# Nanobody contacts on the DUF1488 domain-containing protein of *Undibacterium arcticum*

The target is the DUF1488 domain-containing protein from *Undibacterium arcticum*, and the binder is a nanobody; residues are numbered sequentially along each chain.

Target: MDISFPRDIEAHIDPSEGVAFQAIVDGDRVWCVISREALEDHFDLTSSSGQSWVSTFNQNRGRIEEVATRLLERSSGTERLLSTGDF

Starting nanobody: QVQLQESGGGLVQAGGSLRLSCAASGSVSSIYAMGWYRQAPGKEREFVATITFLGSTDYADSVKGRFTISRDNAKNTVYLQMNSLKPEDTAVYYCAVSTGYPPGYVGNVDYWGQGTQVTVSS

Computed backbone of the complex, before any changes:
């Protein structure tokens, strides 16, 4: 399974309270979300501003993408929400 | 590429109900949101409802409480249940797909269906 994370579409706030970003899984684009709670619990998100959510994501994107890779691999791409328990 | 197939339009009396369906195929994992727009004769296409891949919904004020959007992820299909229909709901209804955010605005729609006519007679 080949997984990468393109940067041509910027991460943005998802209405379910998180940050949406894309992976590529075996050549197919796949939407993922990291929850606000995960950003708070593991990445020092301290502001309720939505711009703070995206900047926190961007500052920690490497670690978040590592967790996303493991989630996508173990679910064959079907689990796309990173919750606080995934870290 | 995403392909869309709408169904479920038709003629109905005021106060009646219809259910629209839109099935997506192709690059369906790239879909961020699916939704419905409508266009009445002589008017601009307007937003009706949207649902994201995680299930968050939004509605135009004119349809809140009467219309419900839902989806079946296994079939990559969204539905619009339209209740308490009024003559002002008469329009061509278009399925819409966004592969980016924010969903639900005409300028952010990447794929359109061909449309299905809904006619509500008084």
């Amino acid at each position: 399974m080949d997984i990468s994370f393109p940067r041509d579409i910027e991460a943005h706030i998802d209405p379910s309270e998180g940050v949406a970003f894309q992976a590529i899984v075996d050549g197919d684009r796949v939407w993922c979300v990291i929850s606000r709670e995960a950003l708070e619990d593991h990445f020092d998100l301290t502001s309720s501003s939505g711009q703070s959510w995206v900047s926190t994501f961007n500052q920690n994107r490497g670690r978040i993408e590592e967790v996303a890779t493991r989630l996508l691999e173990r679910s064959s791409g079907t689990e796309r929400l990173l919750s606080t328990g995934d870290f | 590429q995403v392909q869309l197939q709408e169904s479920g339009g038709g003629l109905v009396q005021a106060g009646g109900s219809l259910r629209l369906s839109c099935a997506a195929s192709g690059s369906v994992s790239s879909i961020y949101a699916m939704g419905w727009y409508r266009q009445a004769p002589g008017k601009e296409r307007e937003f009706v409802a949207t649902i994201t891949f995680l299930g968050s919904t939004d509605y135009a004020d004119s349809v809140k409480g009467r219309f419900t959007i839902s989806r079946d992820n296994a079939k990559n299909t969204v539905y619009l249940q339209m209740n308490s229909l009024k003559p002002e709901d008469t329009a061509v209804y278009y399925c819409a797909v966004s592969t980016g955010y924010p969903p639900g605005y005409v300028g952010n729609v990447d794929y359109w269906g061909q449309g299905t006519q809904v006619t509500v007679s008084s």

Every structure and every binding outcome described here is a computer prediction, not a laboratory measurement.

## Three loops around target W31

The first variant carries three mutations to the starting design: S30P in CDR1, S56N in CDR2 and Y101P in CDR3. Together they are predicted to improve target engagement relative to the starting design, so this variant becomes the current lead. The whole binder shifts in its modelled pose. S30 makes backbone hydrogen bonds to target R29 and W31; P30 keeps the one to W31 and adds side-chain packing on Q22, R29, V30 and W31. S56 touches target P15, while N56 hydrogen-bonds to E17. Y101 packs on H12 and P15, whereas P101 reaches H12, I13, D14, A20 and W31. The broader contact probably helps, but the three mutations cannot be credited separately.

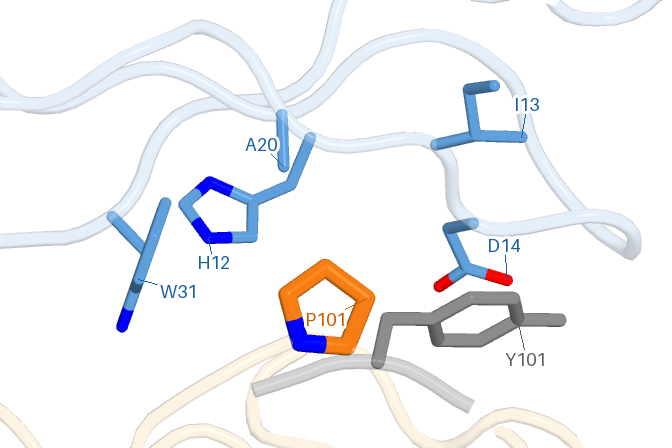
Close-up of Y101P, with the old binder laid onto the new pose: old side chain gray, new one orange, and target residues H12, I13, D14, A20 and W31 blue. Dashes in these pictures mark polar contacts in a single prediction; only those that persist from model to model count as bonds in the text.

The next variant has one mutation, G100M, in the middle of CDR3. Its predicted affinity is an improvement over the current lead, and it takes over that role. G100 has no side chain and only grazes target W31. M100 packs on both H12 and W31, and its neighbor P102 now rests on P15. A likely reason is that a long, nonpolar side chain covers surface that glycine leaves bare.

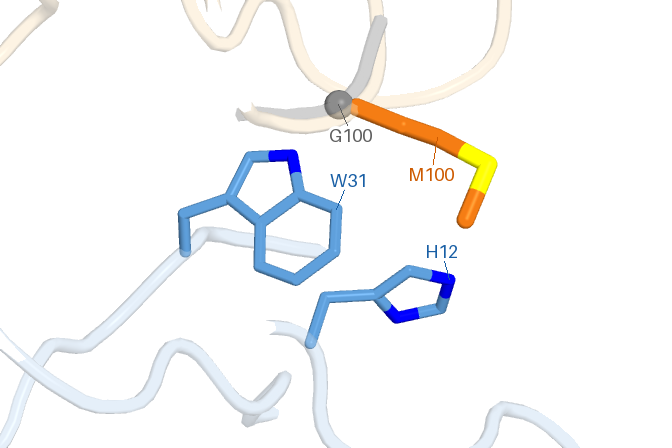
Close-up of G100M beside target residues H12 and W31.

## The CDR2 tip and neighboring CDR1

L54F replaces one nonpolar side chain with a larger, aromatic one at the tip of CDR2. Versus the current lead, this variant is probably the weaker binder, and the lead stays as it is. The contacts do not show why: F54 packs on the same target residues as L54 (E17, V33 and L81), and the binder's Y32 even gains contact with V33.

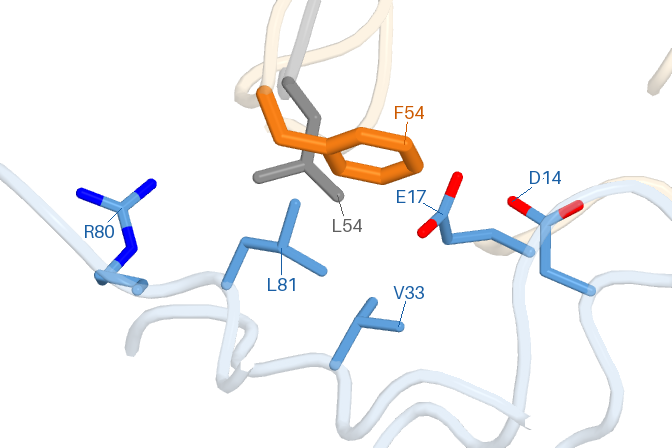
Close-up of L54F beside target residues D14, E17, V33, R80 and L81.

Another variant combines I31L and Y32H in CDR1 with L54K in CDR2. For binding to the target, the combination is predicted to be strongly detrimental, and it is not carried forward. In the lead, I31 only brushes target W31, Y32 hydrogen-bonds to D14 and packs on D14 and W31, and L54 packs on E17, V33 and L81. The model gives no reliable placement for the replacements. Putting a charged lysine where a nonpolar side chain packs may contribute, though the mutations are not separated.

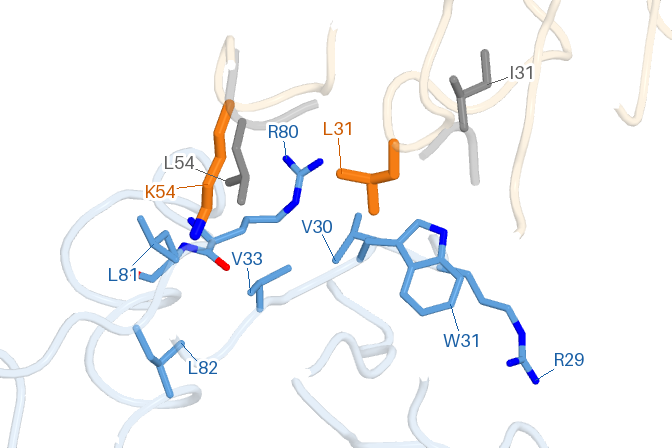
Close-up of I31L and L54K, with the variant laid onto the earlier design's pose, near target residues R29, V30, W31, V33, R80, L81 and L82.

## The start of CDR3 and its partners across the loops

T99L changes the residue just before M100 in CDR3. Predicted target engagement is comparable to that of the current lead, which is kept. T99 holds target W31 through a backbone hydrogen bond, and L99 does the same. Since the bond belongs to the backbone, the side chain is plausibly free to vary here.

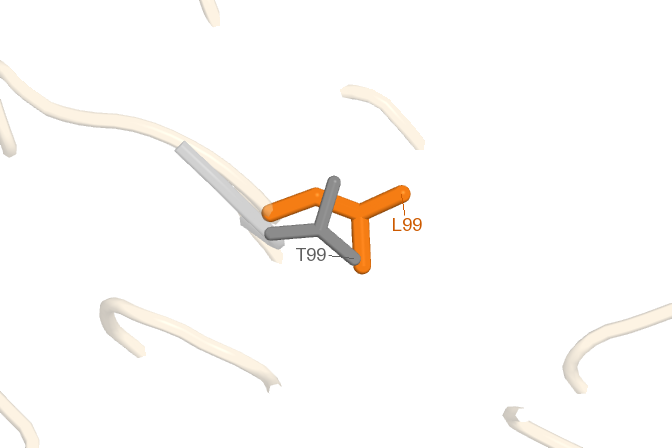
Close-up of T99L, where no target residue is close enough to be drawn.

The following variant joins P30A in CDR1, L54Y in CDR2 and P101Y in CDR3. Its predicted affinity shows a large decline from the current lead, which remains in place. The starting points are P30 packed on target R29, V30 and W31, L54 on E17, V33 and L81, and P101 on H12, I13, D14 and W31. No trustworthy pose emerges for the new residues. Alanine is smaller than proline, so some packing at position 30 may be lost, but the share of each mutation is unknown.

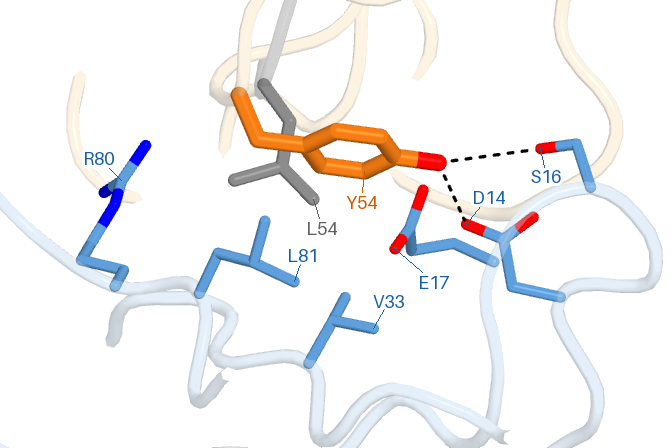
Close-up of L54Y near target residues D14, S16, E17, V33, R80 and L81.

I31Y, Y32R and M100I come together in the next variant, two in CDR1 and one in CDR3. Versus the current lead, it is probably a much weaker binder, and the lead is retained. Y32 loses its aromatic ring, which in the lead packs on target W31 while the residue also hydrogen-bonds to D14. M100, which packs on H12 and W31, becomes a branched isoleucine. The new arrangement is too uncertain to read contacts from. Loss of the ring at 32 is one possible cause among three changes.

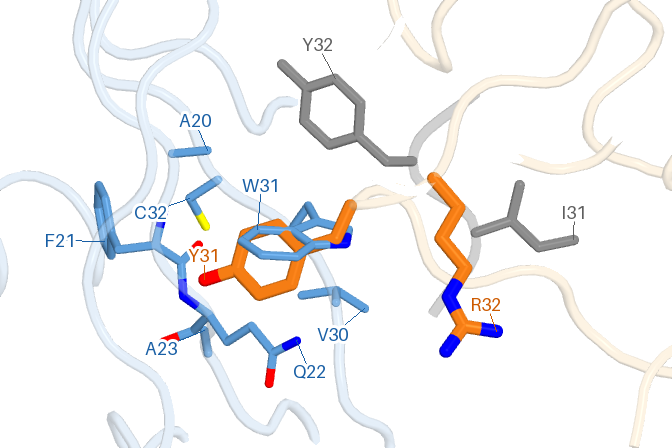
Close-up of I31Y and Y32R, with the variant laid onto the earlier design's pose, near target residues A20, F21, Q22, A23, V30, W31 and C32.

A further variant contains Y32K in CDR1, N56S in CDR2 and P102R in CDR3. For binding to the target, this set is predicted to be severely detrimental, and the lead is unchanged. Before the change, Y32 engages target D14 and W31, N56 hydrogen-bonds to S16 and E17, and P102 packs on P15. The model cannot place the substitutes with confidence. Lysine could in principle attract acidic D14, but it lacks tyrosine's aromatic surface, which may matter beside W31.

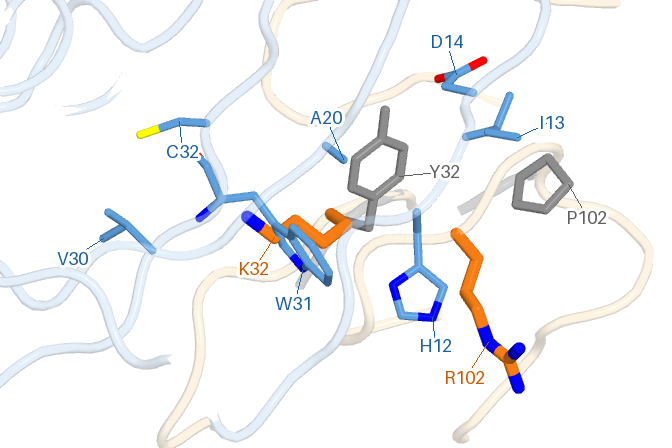
Close-up of Y32K and P102R, with the variant laid onto the earlier design's pose, near target residues H12, I13, D14, A20, V30, W31 and C32.

## The CDR1 and CDR2 side

T52R places a long, positively charged side chain in CDR2. Its predicted target engagement is reduced relative to the current lead, which is kept. T52 hardly meets target D14; R52 packs on it and forms a salt bridge. Y32 also gains contact with A20, but P102 lets go of P15. That loss may offset the new charge pairing, although the contacts alone do not settle it.

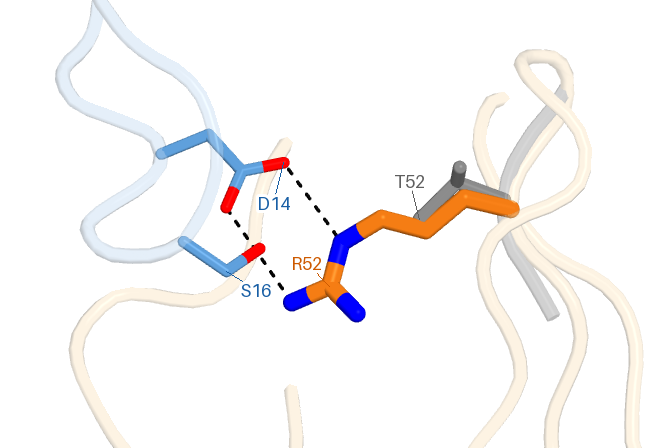
Close-up of T52R beside target residues D14 and S16.

P30Y and Y32N in CDR1 are next combined with F53M in CDR2. The predicted affinity falls far below that of the current lead, and the variant is set aside. P30 packs on target R29, V30 and W31, Y32 bonds to D14 and packs on W31, and F53 packs on W31, C32, V33 and R80. The replacements have no dependable modelled position. Two aromatic rings disappear, at 32 and 53, which may weaken packing around W31, but no single mutation can be blamed.

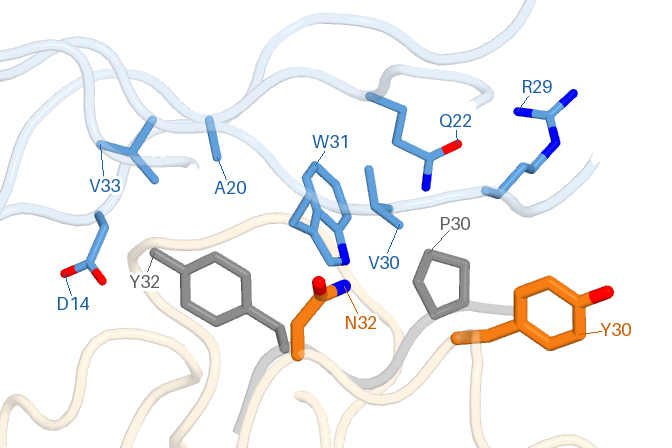
Close-up of P30Y and Y32N, with the variant laid onto the earlier design's pose, near target residues D14, A20, Q22, R29, V30, W31 and V33.

The next variant unites T52R and L54F in CDR2 with T99L in CDR3. Versus the current lead, it is probably the stronger binder, and it becomes the new lead. R52 now forms salt bridges with both target D14 and E17, rather than D14 alone. F54 packs on E17, V33 and L81 as L54 does, and L99 keeps the backbone bond to W31. Y32 gains V33 and P101 gains A20. None of the three mutations is predicted to help alone, so the benefit appears to depend on the combination; the second salt bridge is a plausible part of it.

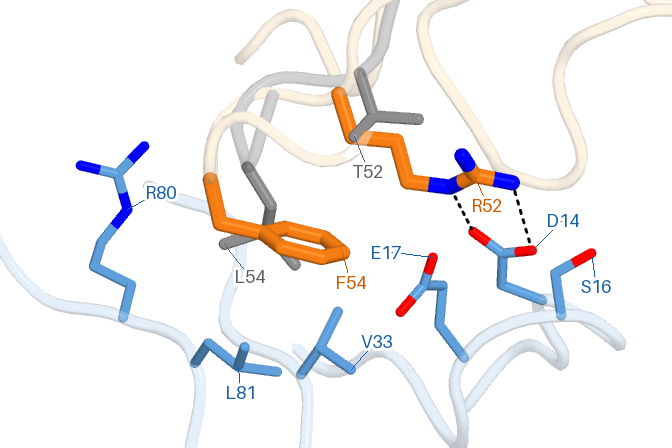
Close-up of T52R and L54F beside target residues D14, S16, E17, V33, R80 and L81.

## The flanks of CDR3 and the middle of CDR1

G107D adds a negative charge late in CDR3. For binding to the target, it is predicted to be detrimental, so the lead stands. Neither G107 nor D107 has a lasting contact with the target, and R52 even gains packing on D14. The contacts leave the decline unexplained.

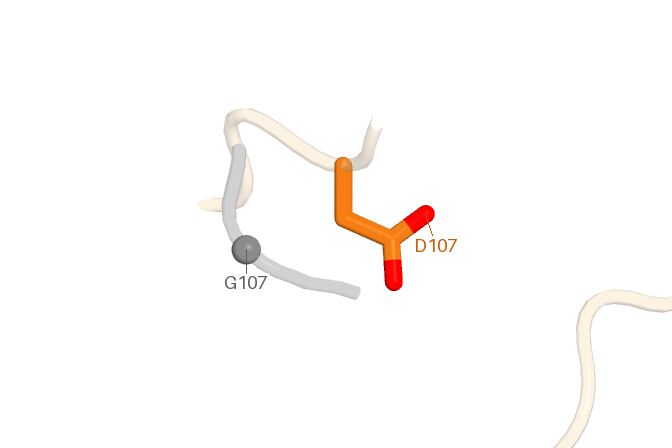
Close-up of G107D, with the old binder laid onto the new pose and no target residue close enough to be drawn.

S98N enlarges a polar residue at the beginning of CDR3. Predicted target engagement is greatly reduced relative to the current lead, which is retained. Neither serine nor asparagine touches the target steadily here, and no other contact is seen to change. Any cause must lie outside the listed contacts.

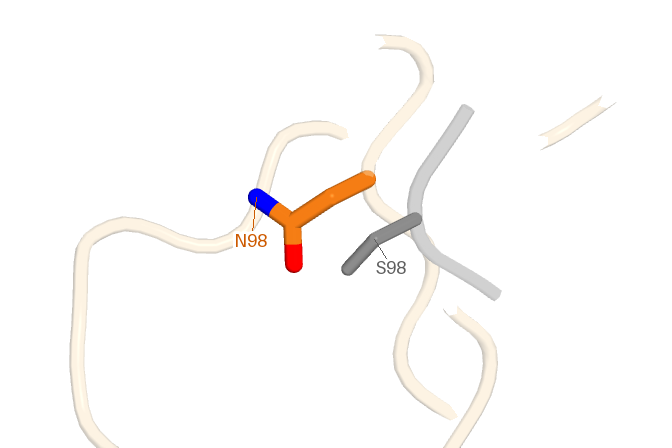
Close-up of S98N, where no target residue is close enough to be drawn.

I31F puts an aromatic ring in the middle of CDR1. The predicted affinity is a decline from the current lead, which is not replaced. Both I31 and F31 only skim target W31, but the neighboring P30 loses its backbone hydrogen bond to W31. The bulkier ring may disturb that neighbor.

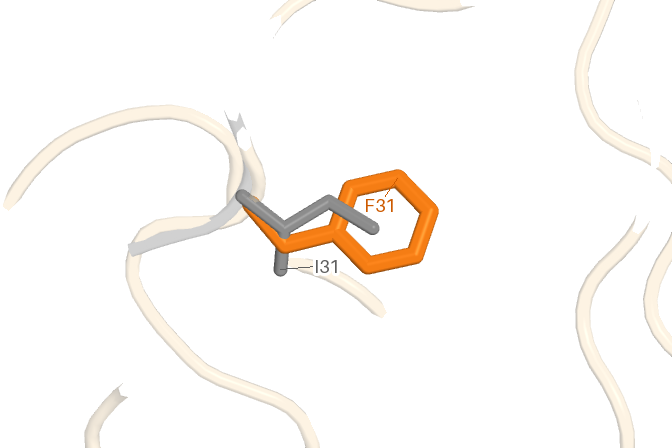
Close-up of I31F, where no target residue is close enough to be drawn.

## Across the whole binding surface

P30K in CDR1, L99F in CDR3 and P102E in CDR3 form the next variant. Versus the current lead, it is probably a far weaker binder, and the lead remains. P30 packs on target R29, V30 and W31, L99 bonds to W31 through its backbone, and P102 packs on P15. The modelled pose is too unsure to show what replaces these contacts. Lysine at 30 would bring positive charge near positively charged R29, a possible but unisolated problem.

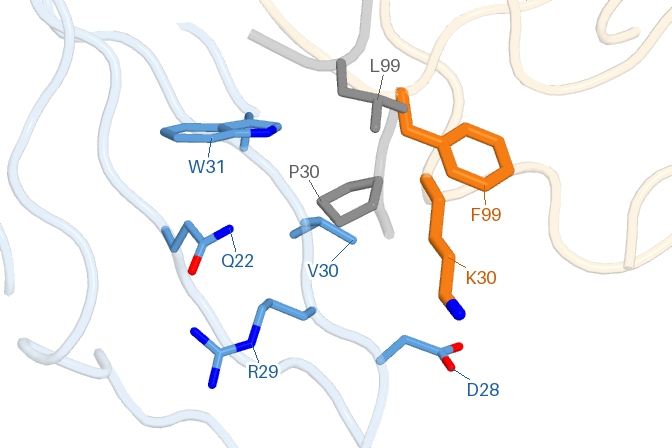
Close-up of P30K and L99F near target residues Q22, D28, R29, V30 and W31.

The next variant brings F54L and N56S in CDR2 together with P101F in CDR3. For binding to the target, the set is predicted to be highly detrimental, and the lead is kept. L54 exchanges contact with E17 for R80, S56 keeps its hydrogen bond to E17 but not the packing, and F101 holds only H12 of the five target residues P101 touches. Elsewhere, R52 loses its salt bridge with E17 and P30 its backbone bond to W31, while M100 gains one to H12. The lost contacts plausibly outweigh the gains, though the mutations are not separated.

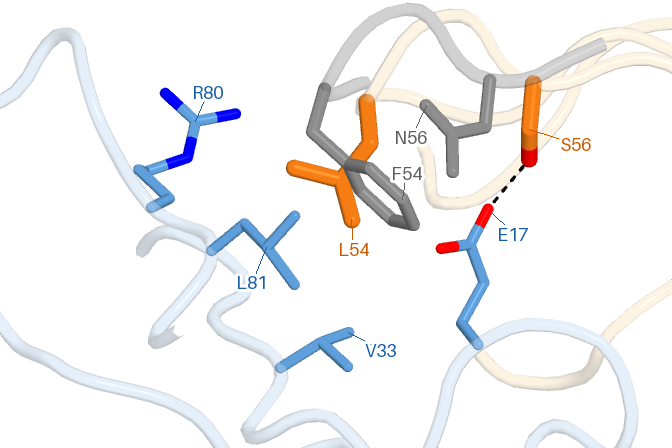
Close-up of F54L and N56S beside target residues E17, V33, R80 and L81.

The overall best is the variant that added T52R, L54F and T99L. Relative to the start it carries S30P, T52R, L54F, S56N, T99L, G100M and Y101P, and it is predicted to bind far better.

Final nanobody: QVQLQESGGGLVQAGGSLRLSCAASGSVSPIYAMGWYRQAPGKEREFVATIRFFGNTDYADSVKGRFTISRDNAKNTVYLQMNSLKPEDTAVYYCAVSLMPPPGYVGNVDYWGQGTQVTVSS

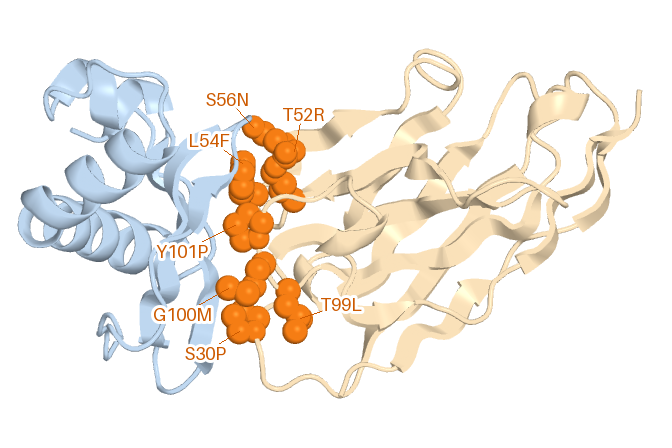
The whole final complex, with the target pale blue, the binder pale orange, and the side chains that differ from the start shown as orange spheres.

## What this target wants from a binder

The predictions favor a largely nonpolar surface around target W31, bordered by polar and charged contacts to D14 and E17. In CDR1, they favor proline at 30 and tyrosine at 32, which combines an aromatic ring with a hydrogen bond to D14. Replacements at both positions appear only in combinations that fare far worse, so the preference is suggestive. Isoleucine at 31 is best left alone: phenylalanine there is predicted to weaken binding by itself.

In CDR2, F53 supplies aromatic packing on W31, C32 and V33. Arginine at 52 suits the acidic pair D14 and E17, but is favored only alongside F54 and L99; neither R52 nor F54 helps alone. Asparagine at 56 offers a polar partner for E17, though its own contribution is never isolated.

In CDR3, methionine at 100 has the clearest support, since it improves the prediction as a single change. Proline at 101 makes broad contact, and P102 covers target P15. Position 99 holds W31 through its backbone and tolerates threonine or leucine. The predictions advise against S98N and G107D, even though neither position touches the target: a residue away from the interface is not necessarily free to change.